The target, bacterial 50S ribosomal protein L15: MNVTELNRFEAGTEVTPELLMEQGIVKNPMSGIKVLGNGDLTVKLTVKANKFSQSAVEKIEAAGGKSEVI

The starting design, an 89-residue minibinder: SEEEEREEIERKVKEAVKAFFRILIANGLKDADFKFETVMRIAENKAGVSTKKISKDTFLRILQEAGKELGVTVTRLSKDTFKAVFPEQ

Predicted complex (target, then binder):
């Protein structure tokens, strides 16, 4: 999944694998979620995922958010 | 004083850089190239301070100090870019 899909969330949202499944962004969080850095991210979020690309970390942190590896 | 304020800003920036490096280490990166501008902006956001008065030379020193504490080797690639090599997990 890519960071551009995260702009739908309100600033300050804690984005978890469960929330991503509820929103239909991912179908099976059991196989692990890797966040990729394609597209823009303008919303400050705490994002919890199994792995992040370097560009995803950069974009999430640059928006004032936090990348948490679970 | 100005010296005390600058030292506090640099301390906060160093802790922000360490936090950023820890995220990359947790992701299992072996190495990566970065733009100074990108990482300086990340450090500002994490530390809640401005880096406008911090030169790229000074920021490189802070990156290298933070890196030394975490086993990260930081090398300047150009006036605008650097490489970080992360420890094996």
């Amino acid at each position: 999944m890519n960071v551009t899909e995260l702009n739908r969330f309100e600033a300050g949202t804690e984005v978890t694998p469960e929330l991503l499944m509820e929103q239909g962004i991912v179908k099976n969080p059991m196989s692990g979620i890797k966040v990729l850095g394609n597209g823009d991210l303008t919303v400050k979020l705490t994002v919890k995922a199994n792995k992040f690309s370097q560009s995803a970390v950069e974009k999430i942190e640059a928006a004032g958010g936090k990348s948490e590896v679970i | 004083s100005e010296e005390e304020e600058r030292e506090e800003i640099e301390r906060k920036v160093k802790e922000a850089v360490k936090a950023f490096f820890r995220i990359l280490i947790a992701n299992g990166l072996k190495d990566a190239d970065f733009k100074f501008e990108t990482v300086m902006r990340i450090a500002e956001n994490k530390a809640g301070v401005s880096t406008k008065k911090i030169s790229k030379d000074t920021f490189l020193r802070i990156l290298q100090e933070a890196g030394k504490e975490l086993g990260v080797t930081v090398t300047r690639l150009s006036k605008d870019t650097f490489k970080a090599v992360f420890p094996e997990q």

The site centred on a target helix bearing Q54, V57, E58, E61 and A62. The binder's first helix set F20, I23 and L24 against target V57, while its second helix met target E58, E61 and A62. The binder's intervening loop and strand lay against target Q54. All structures and binding outcomes here were computed, not measured.

## Candidate 1: L24Q and A26L

The L24Q and A26L substitutions were predicted to compromise affinity severely. In the binder's first helix, L24 had rested on target V57 and A26 on target V69; the variant could not be placed reliably. Glutamine may have covered valine poorly, or leucine may have crowded alanine's space.

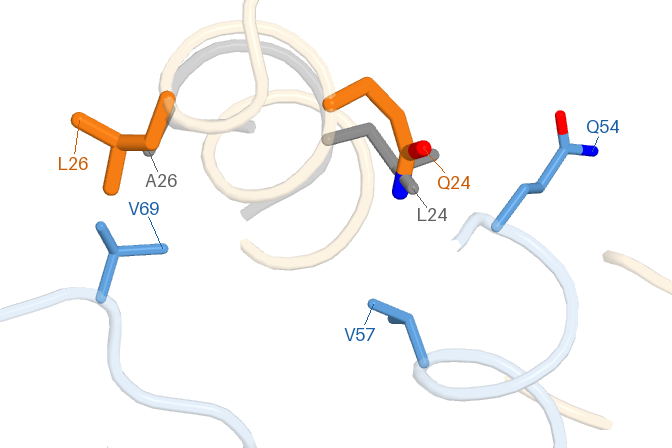
L24Q and A26L, with old side chains in gray, new ones in orange, and target Q54, V57 and V69 in blue. Only one of the repeated predictions is pictured each time, with dashes for its possible hydrogen bonds; the text follows the consensus of the predictions, so the two can differ.

## Candidate 2: F34Y and K46E

The predicted outcome of F34Y and K46E for target engagement was a large loss. Binder strand residue F34 had touched target Q54 and E58, and second-helix K46 had formed a salt bridge with target E61. No dependable complex emerged. Charge repulsion was a plausible cause, though tyrosine's added hydroxyl could have contributed.

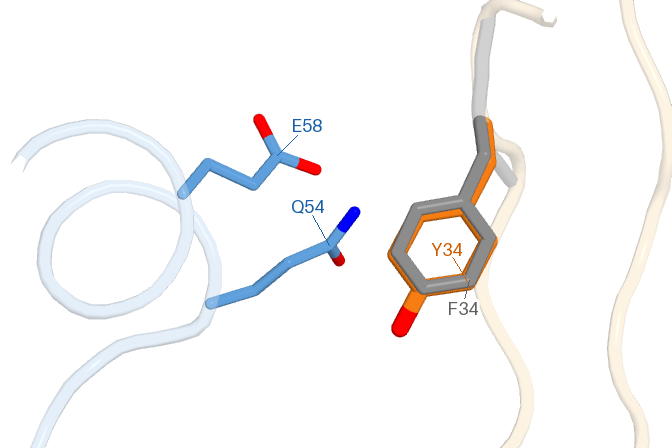
F34Y overlaid on the earlier design's pose, beside target Q54 and E58.

## Candidate 3: L29Y and A32M

Computed for L29Y and A32M: weaker binding to the target. In the binder's loop, L29 had leaned on target Q54; tyrosine instead contacted target S53 and hydrogen-bonded to the backbone of F52 and Q54. Binder M32 kept alanine's contact with target Q54, but binder L24 lost target V57. The new hydrogen bonds may not have repaid that lost hydrophobic packing.

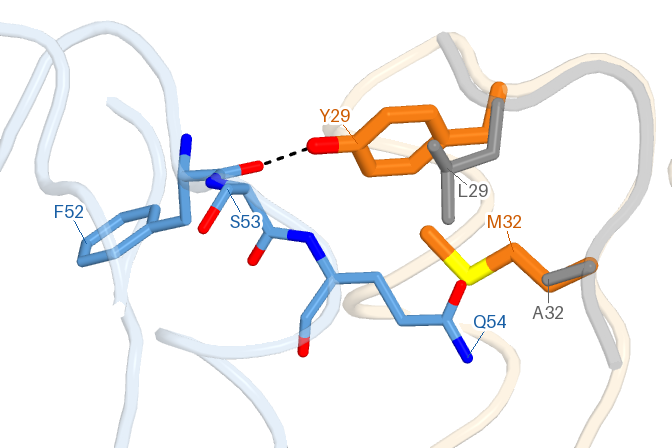
L29Y and A32M with target F52, S53 and Q54.

## Candidate 4: L24W and A32Q

The L24W and A32Q substitutions sharply reduced predicted affinity. Binder L24 had met target V57, and strand residue A32 target Q54, but the variant's position was uncertain. Both replacements were larger, so crowding was possible despite tryptophan's hydrophobic character.

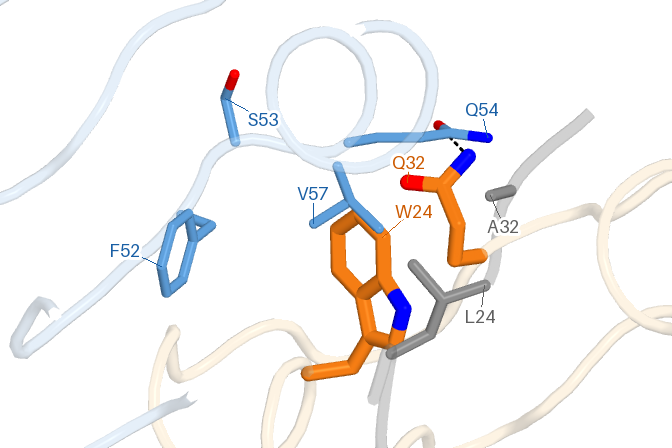
L24W and A32Q with target F52, S53, Q54 and V57.

## Candidate 5: L24E and A32I

For L24E and A32I, the modelled outcome was a large loss of engagement. No credible arrangement replaced the old contacts with target V57 and Q54. Burying glutamate against valine would probably be costly, and branched isoleucine may have fitted poorly in alanine's place.

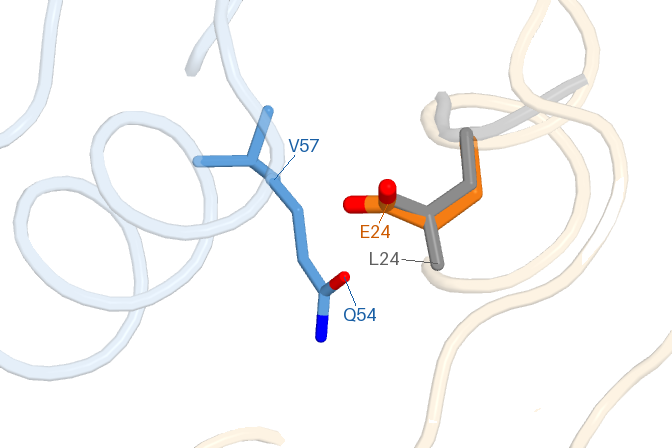
L24E superimposed on the earlier design's pose, near target Q54 and V57.

## Candidate 6: T38Y and N45Y

Computed for T38Y and N45Y: much weaker binding. On the binder's second helix, T38 had touched target E58, while N45 had hydrogen-bonded to the backbone of target A62 and lain against G64. The variant had no trustworthy placement, perhaps because aromatic rings could not replace compact polar groups there.

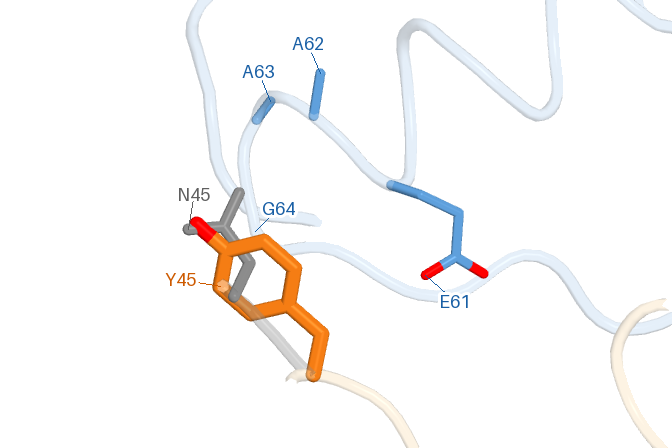
N45Y with target E61, A62, A63 and G64.

## Candidate 7: L24S and D33N

The L24S and D33N substitutions were predicted to compromise affinity, and left the binding geometry unresolved. Binder D33 had made a backbone hydrogen bond to target Q54, which asparagine could in principle keep. Shrinking binder L24 away from target V57 therefore seemed the likelier cause, although neither change was tested alone.

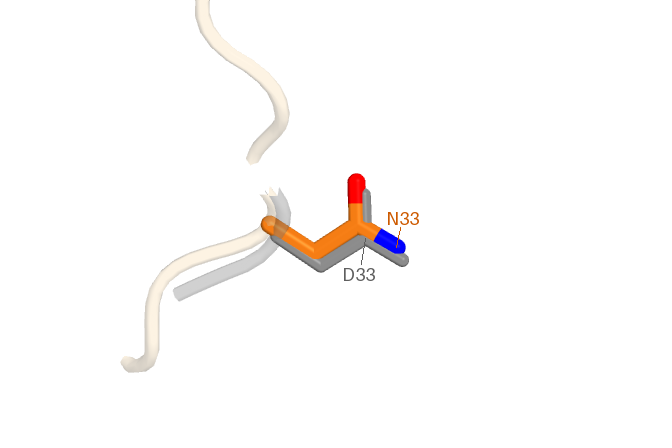
D33N, with no target residue near enough to be drawn.

## Candidate 8: F34Y and N45R

The expected result of F34Y and N45R was a large loss of engagement. Binder F34 had contacted target Q54 and E58, and binder N45 target A62 and G64; the new contacts could not be established. Arginine may have been too long to reproduce asparagine's hydrogen bond, though F34Y remained suspect too.

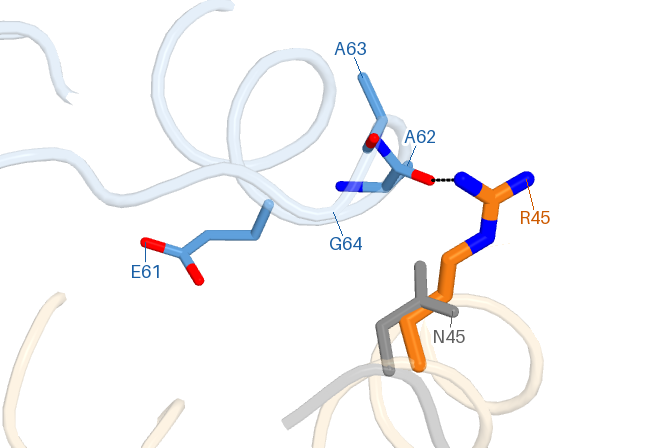
N45R beside target E61, A62, A63 and G64.

## Candidate 9: I23Q and N45R

Computed for I23Q and N45R: far weaker binding, without a reliable pose. Binder I23 had helped cover target V57, and binder N45 had bonded to the backbone of target A62. The pair may have disturbed both contacting helices at once.

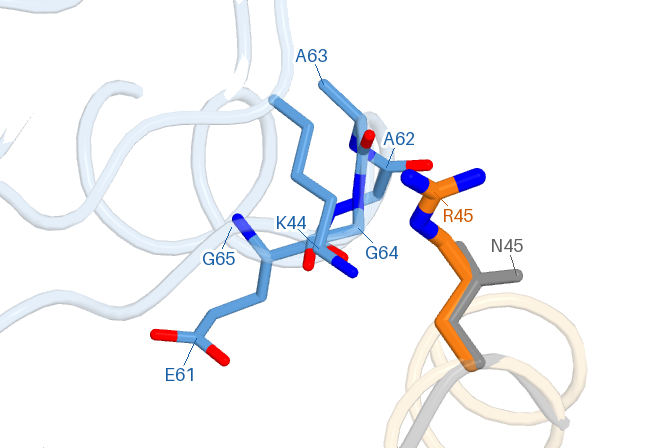
N45R laid onto the earlier design's pose, with target K44 and E61 through G65.

## Candidate 10: F20Q and I23H

The F20Q and I23H substitutions greatly lowered predicted affinity. Both first-helix residues had pressed against target V57, and the variant found no convincing fit. More polar side chains probably gave that valine poorer hydrophobic cover. The starting sequence remained the working design.

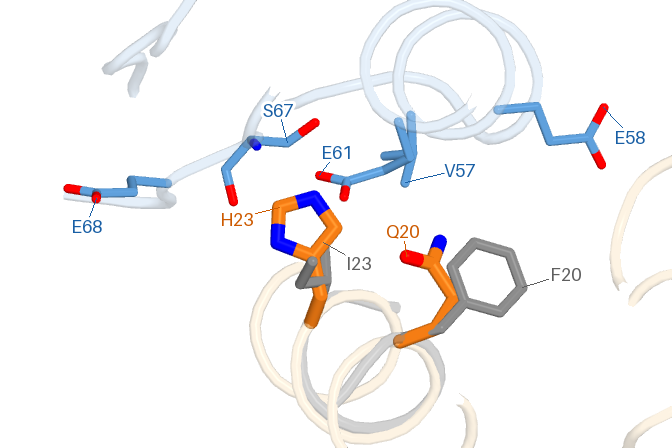
F20Q and I23H overlaid on the earlier design's pose, with target V57, E58, E61, S67 and E68.

## Candidate 11: R41V and L63A

The predicted outcome of R41V and L63A for engagement was an improvement. Binder R41, on the second helix, had made no persistent target contact, whereas valine settled against target A62, a plausible match of small nonpolar groups. Binder position 63, on the third helix, had no steady contact before or after, though an indirect contribution remained possible.

Elsewhere, binder F20, L24 and N45 gained packing against target E58, Q54 and A62, respectively. Binder F34 loosened from target Q54 and E58, and binder I42 lost target E58. Both substitutions entered the working design.

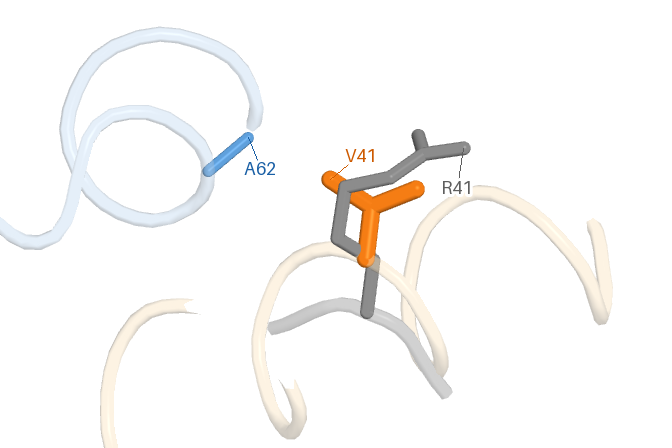
R41V with target A62.

## Candidate 12: A32Y and K46E

Computed for A32Y and K46E: much weaker binding than the new working design. Binder A32 had only grazed target Q54, but binder K46 had paired with target E61, touched G64 and hydrogen-bonded to the backbone of G65. The variant's placement was uncertain. As in candidate 2, charge reversal was a likely cause but was not isolated.

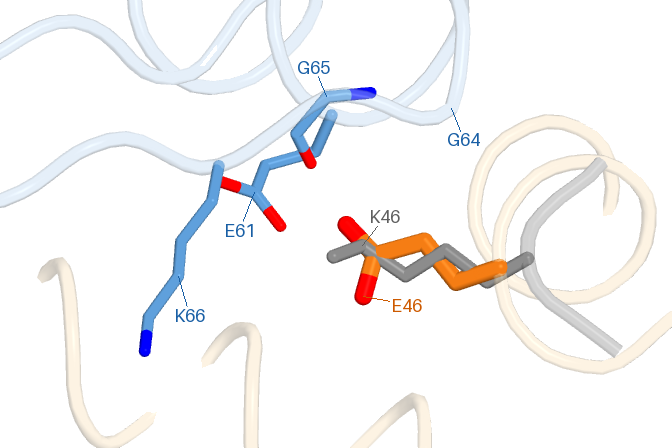
K46E superimposed on the earlier design's pose, with target E61, G64, G65 and K66.

## Candidate 13: A26D and A32E

The A26D and A32E substitutions were predicted to compromise affinity heavily. The binder's alanines had contacted target V69 and brushed target Q54, respectively, and no clear binding mode followed their replacement. Aspartate probably suited the valine poorly, and extra negative charge may have been unwelcome at an already acidic site.

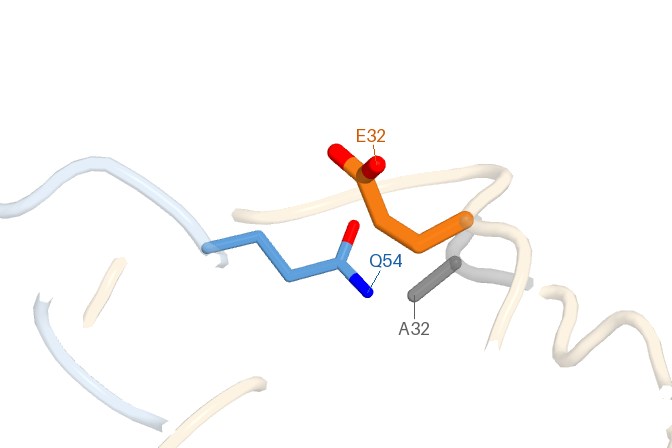
A32E beside target Q54.

## Candidate 14: A32R and V41L

For A32R and V41L, the computed outcome was a large loss of engagement. Binder A32 had skimmed target Q54, and binder V41 had sat on target A62; the variant could not be positioned confidently. Added bulk at either position might have interfered, but the contacts did not settle the cause.

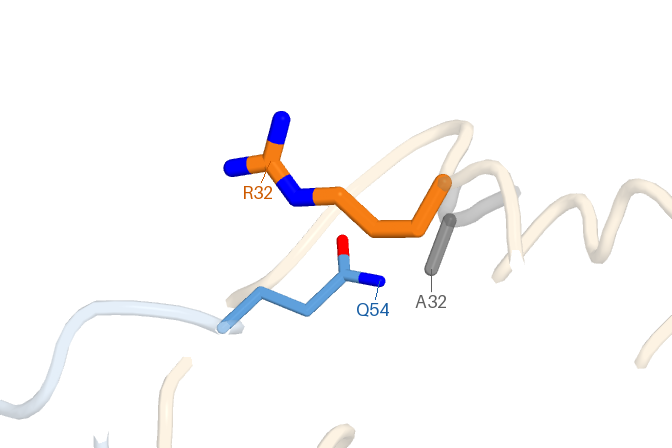
A32R beside target Q54.

## Candidate 15: I23L and F34N

Computed for I23L and F34N: much tighter binding. Binder L23 kept isoleucine's packing against target V57 and E61 but lost S67, while binder N34, like the phenylalanine, scarcely reached target Q54 and E58. Binder L29 and I42 regained target Q54 and E58, respectively, and binder N45 added a hydrogen bond to the backbone of target E61.

In exchange, binder A26 left target V69, binder N45 stopped packing against target A62, and binder K46 lost its bond to target G65. Leucine's different branching, or removal of an underused aromatic ring, may have let the helices seat better. Both substitutions were carried forward.

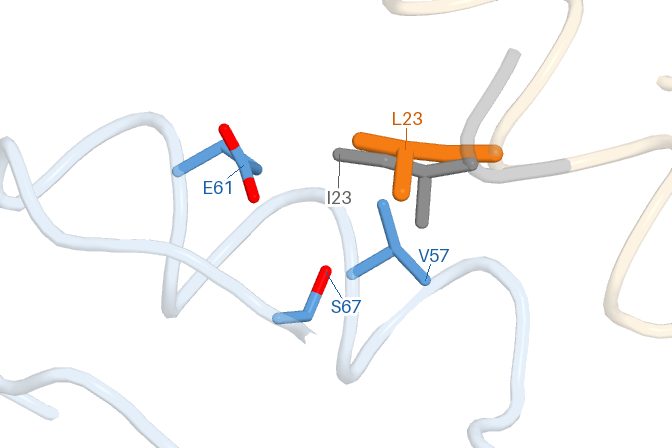
I23L with target V57, E61 and S67.

## Candidate 16: L24R and A32K

The L24R and A32K substitutions cut predicted affinity steeply. Binder L24 had nestled against target Q54 and V57, with binder A32 just reaching target Q54. No dependable pose resulted. Arginine, like the other replacements at position 24, probably lacked leucine's combination of size and hydrophobicity.

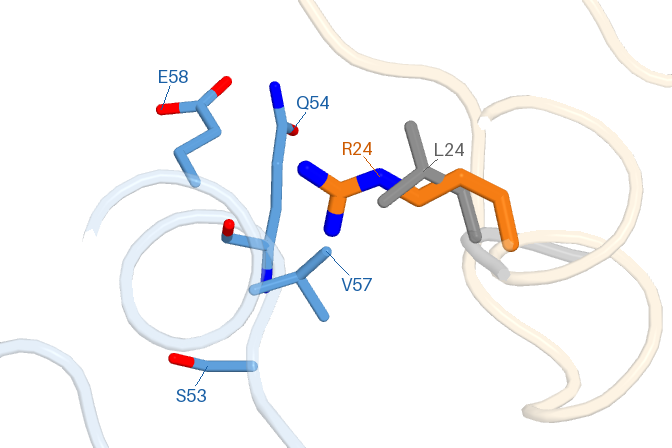
L24R laid onto the earlier design's pose, with target S53, Q54, V57 and E58.

## The final design

Candidate 15 was the best overall, carrying I23L, F34N, R41V and L63A. Its interface was modelled confidently, and its predicted binding was far better than the starting design's.

Its sequence: SEEEEREEIERKVKEAVKAFFRLLIANGLKDADNKFETVMVIAENKAGVSTKKISKDTFLRIAQEAGKELGVTVTRLSKDTFKAVFPEQ

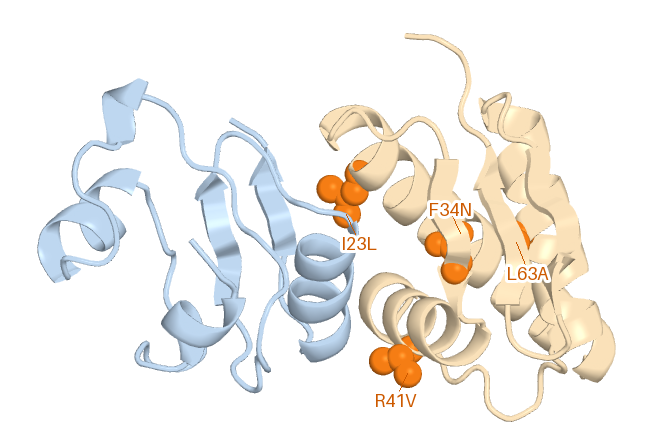
The whole final complex, with the target pale blue, the binder pale orange, and side chains differing from the start as orange spheres.

## What the target wanted

Substitutions always came in pairs, so preferences at single positions remained inferences. The predictions favored hydrophobic cover for target V57 from binder F20, L23 and L24, with binder L29 against target Q54 and binder V41 and I42 against target A62. Binder T38 met target E58. Polar anchors surrounded this patch: binder N27 bonded to the backbone of target F52, binder N45 to that of target E61 and A62, and binder D33 made a backbone hydrogen bond to target Q54. Binder K46 supplied a positive charge for target E61.

The predictions disfavored pairs that put polar or charged groups against target V57, reversed the charge at binder position 46, or enlarged binder A26, A32 or N45. They favored keeping leucine at 24, alanine at 32, asparagine at 45 and lysine at 46, while leaving room for smaller side chains at the interface's edge, such as binder N34 and V41.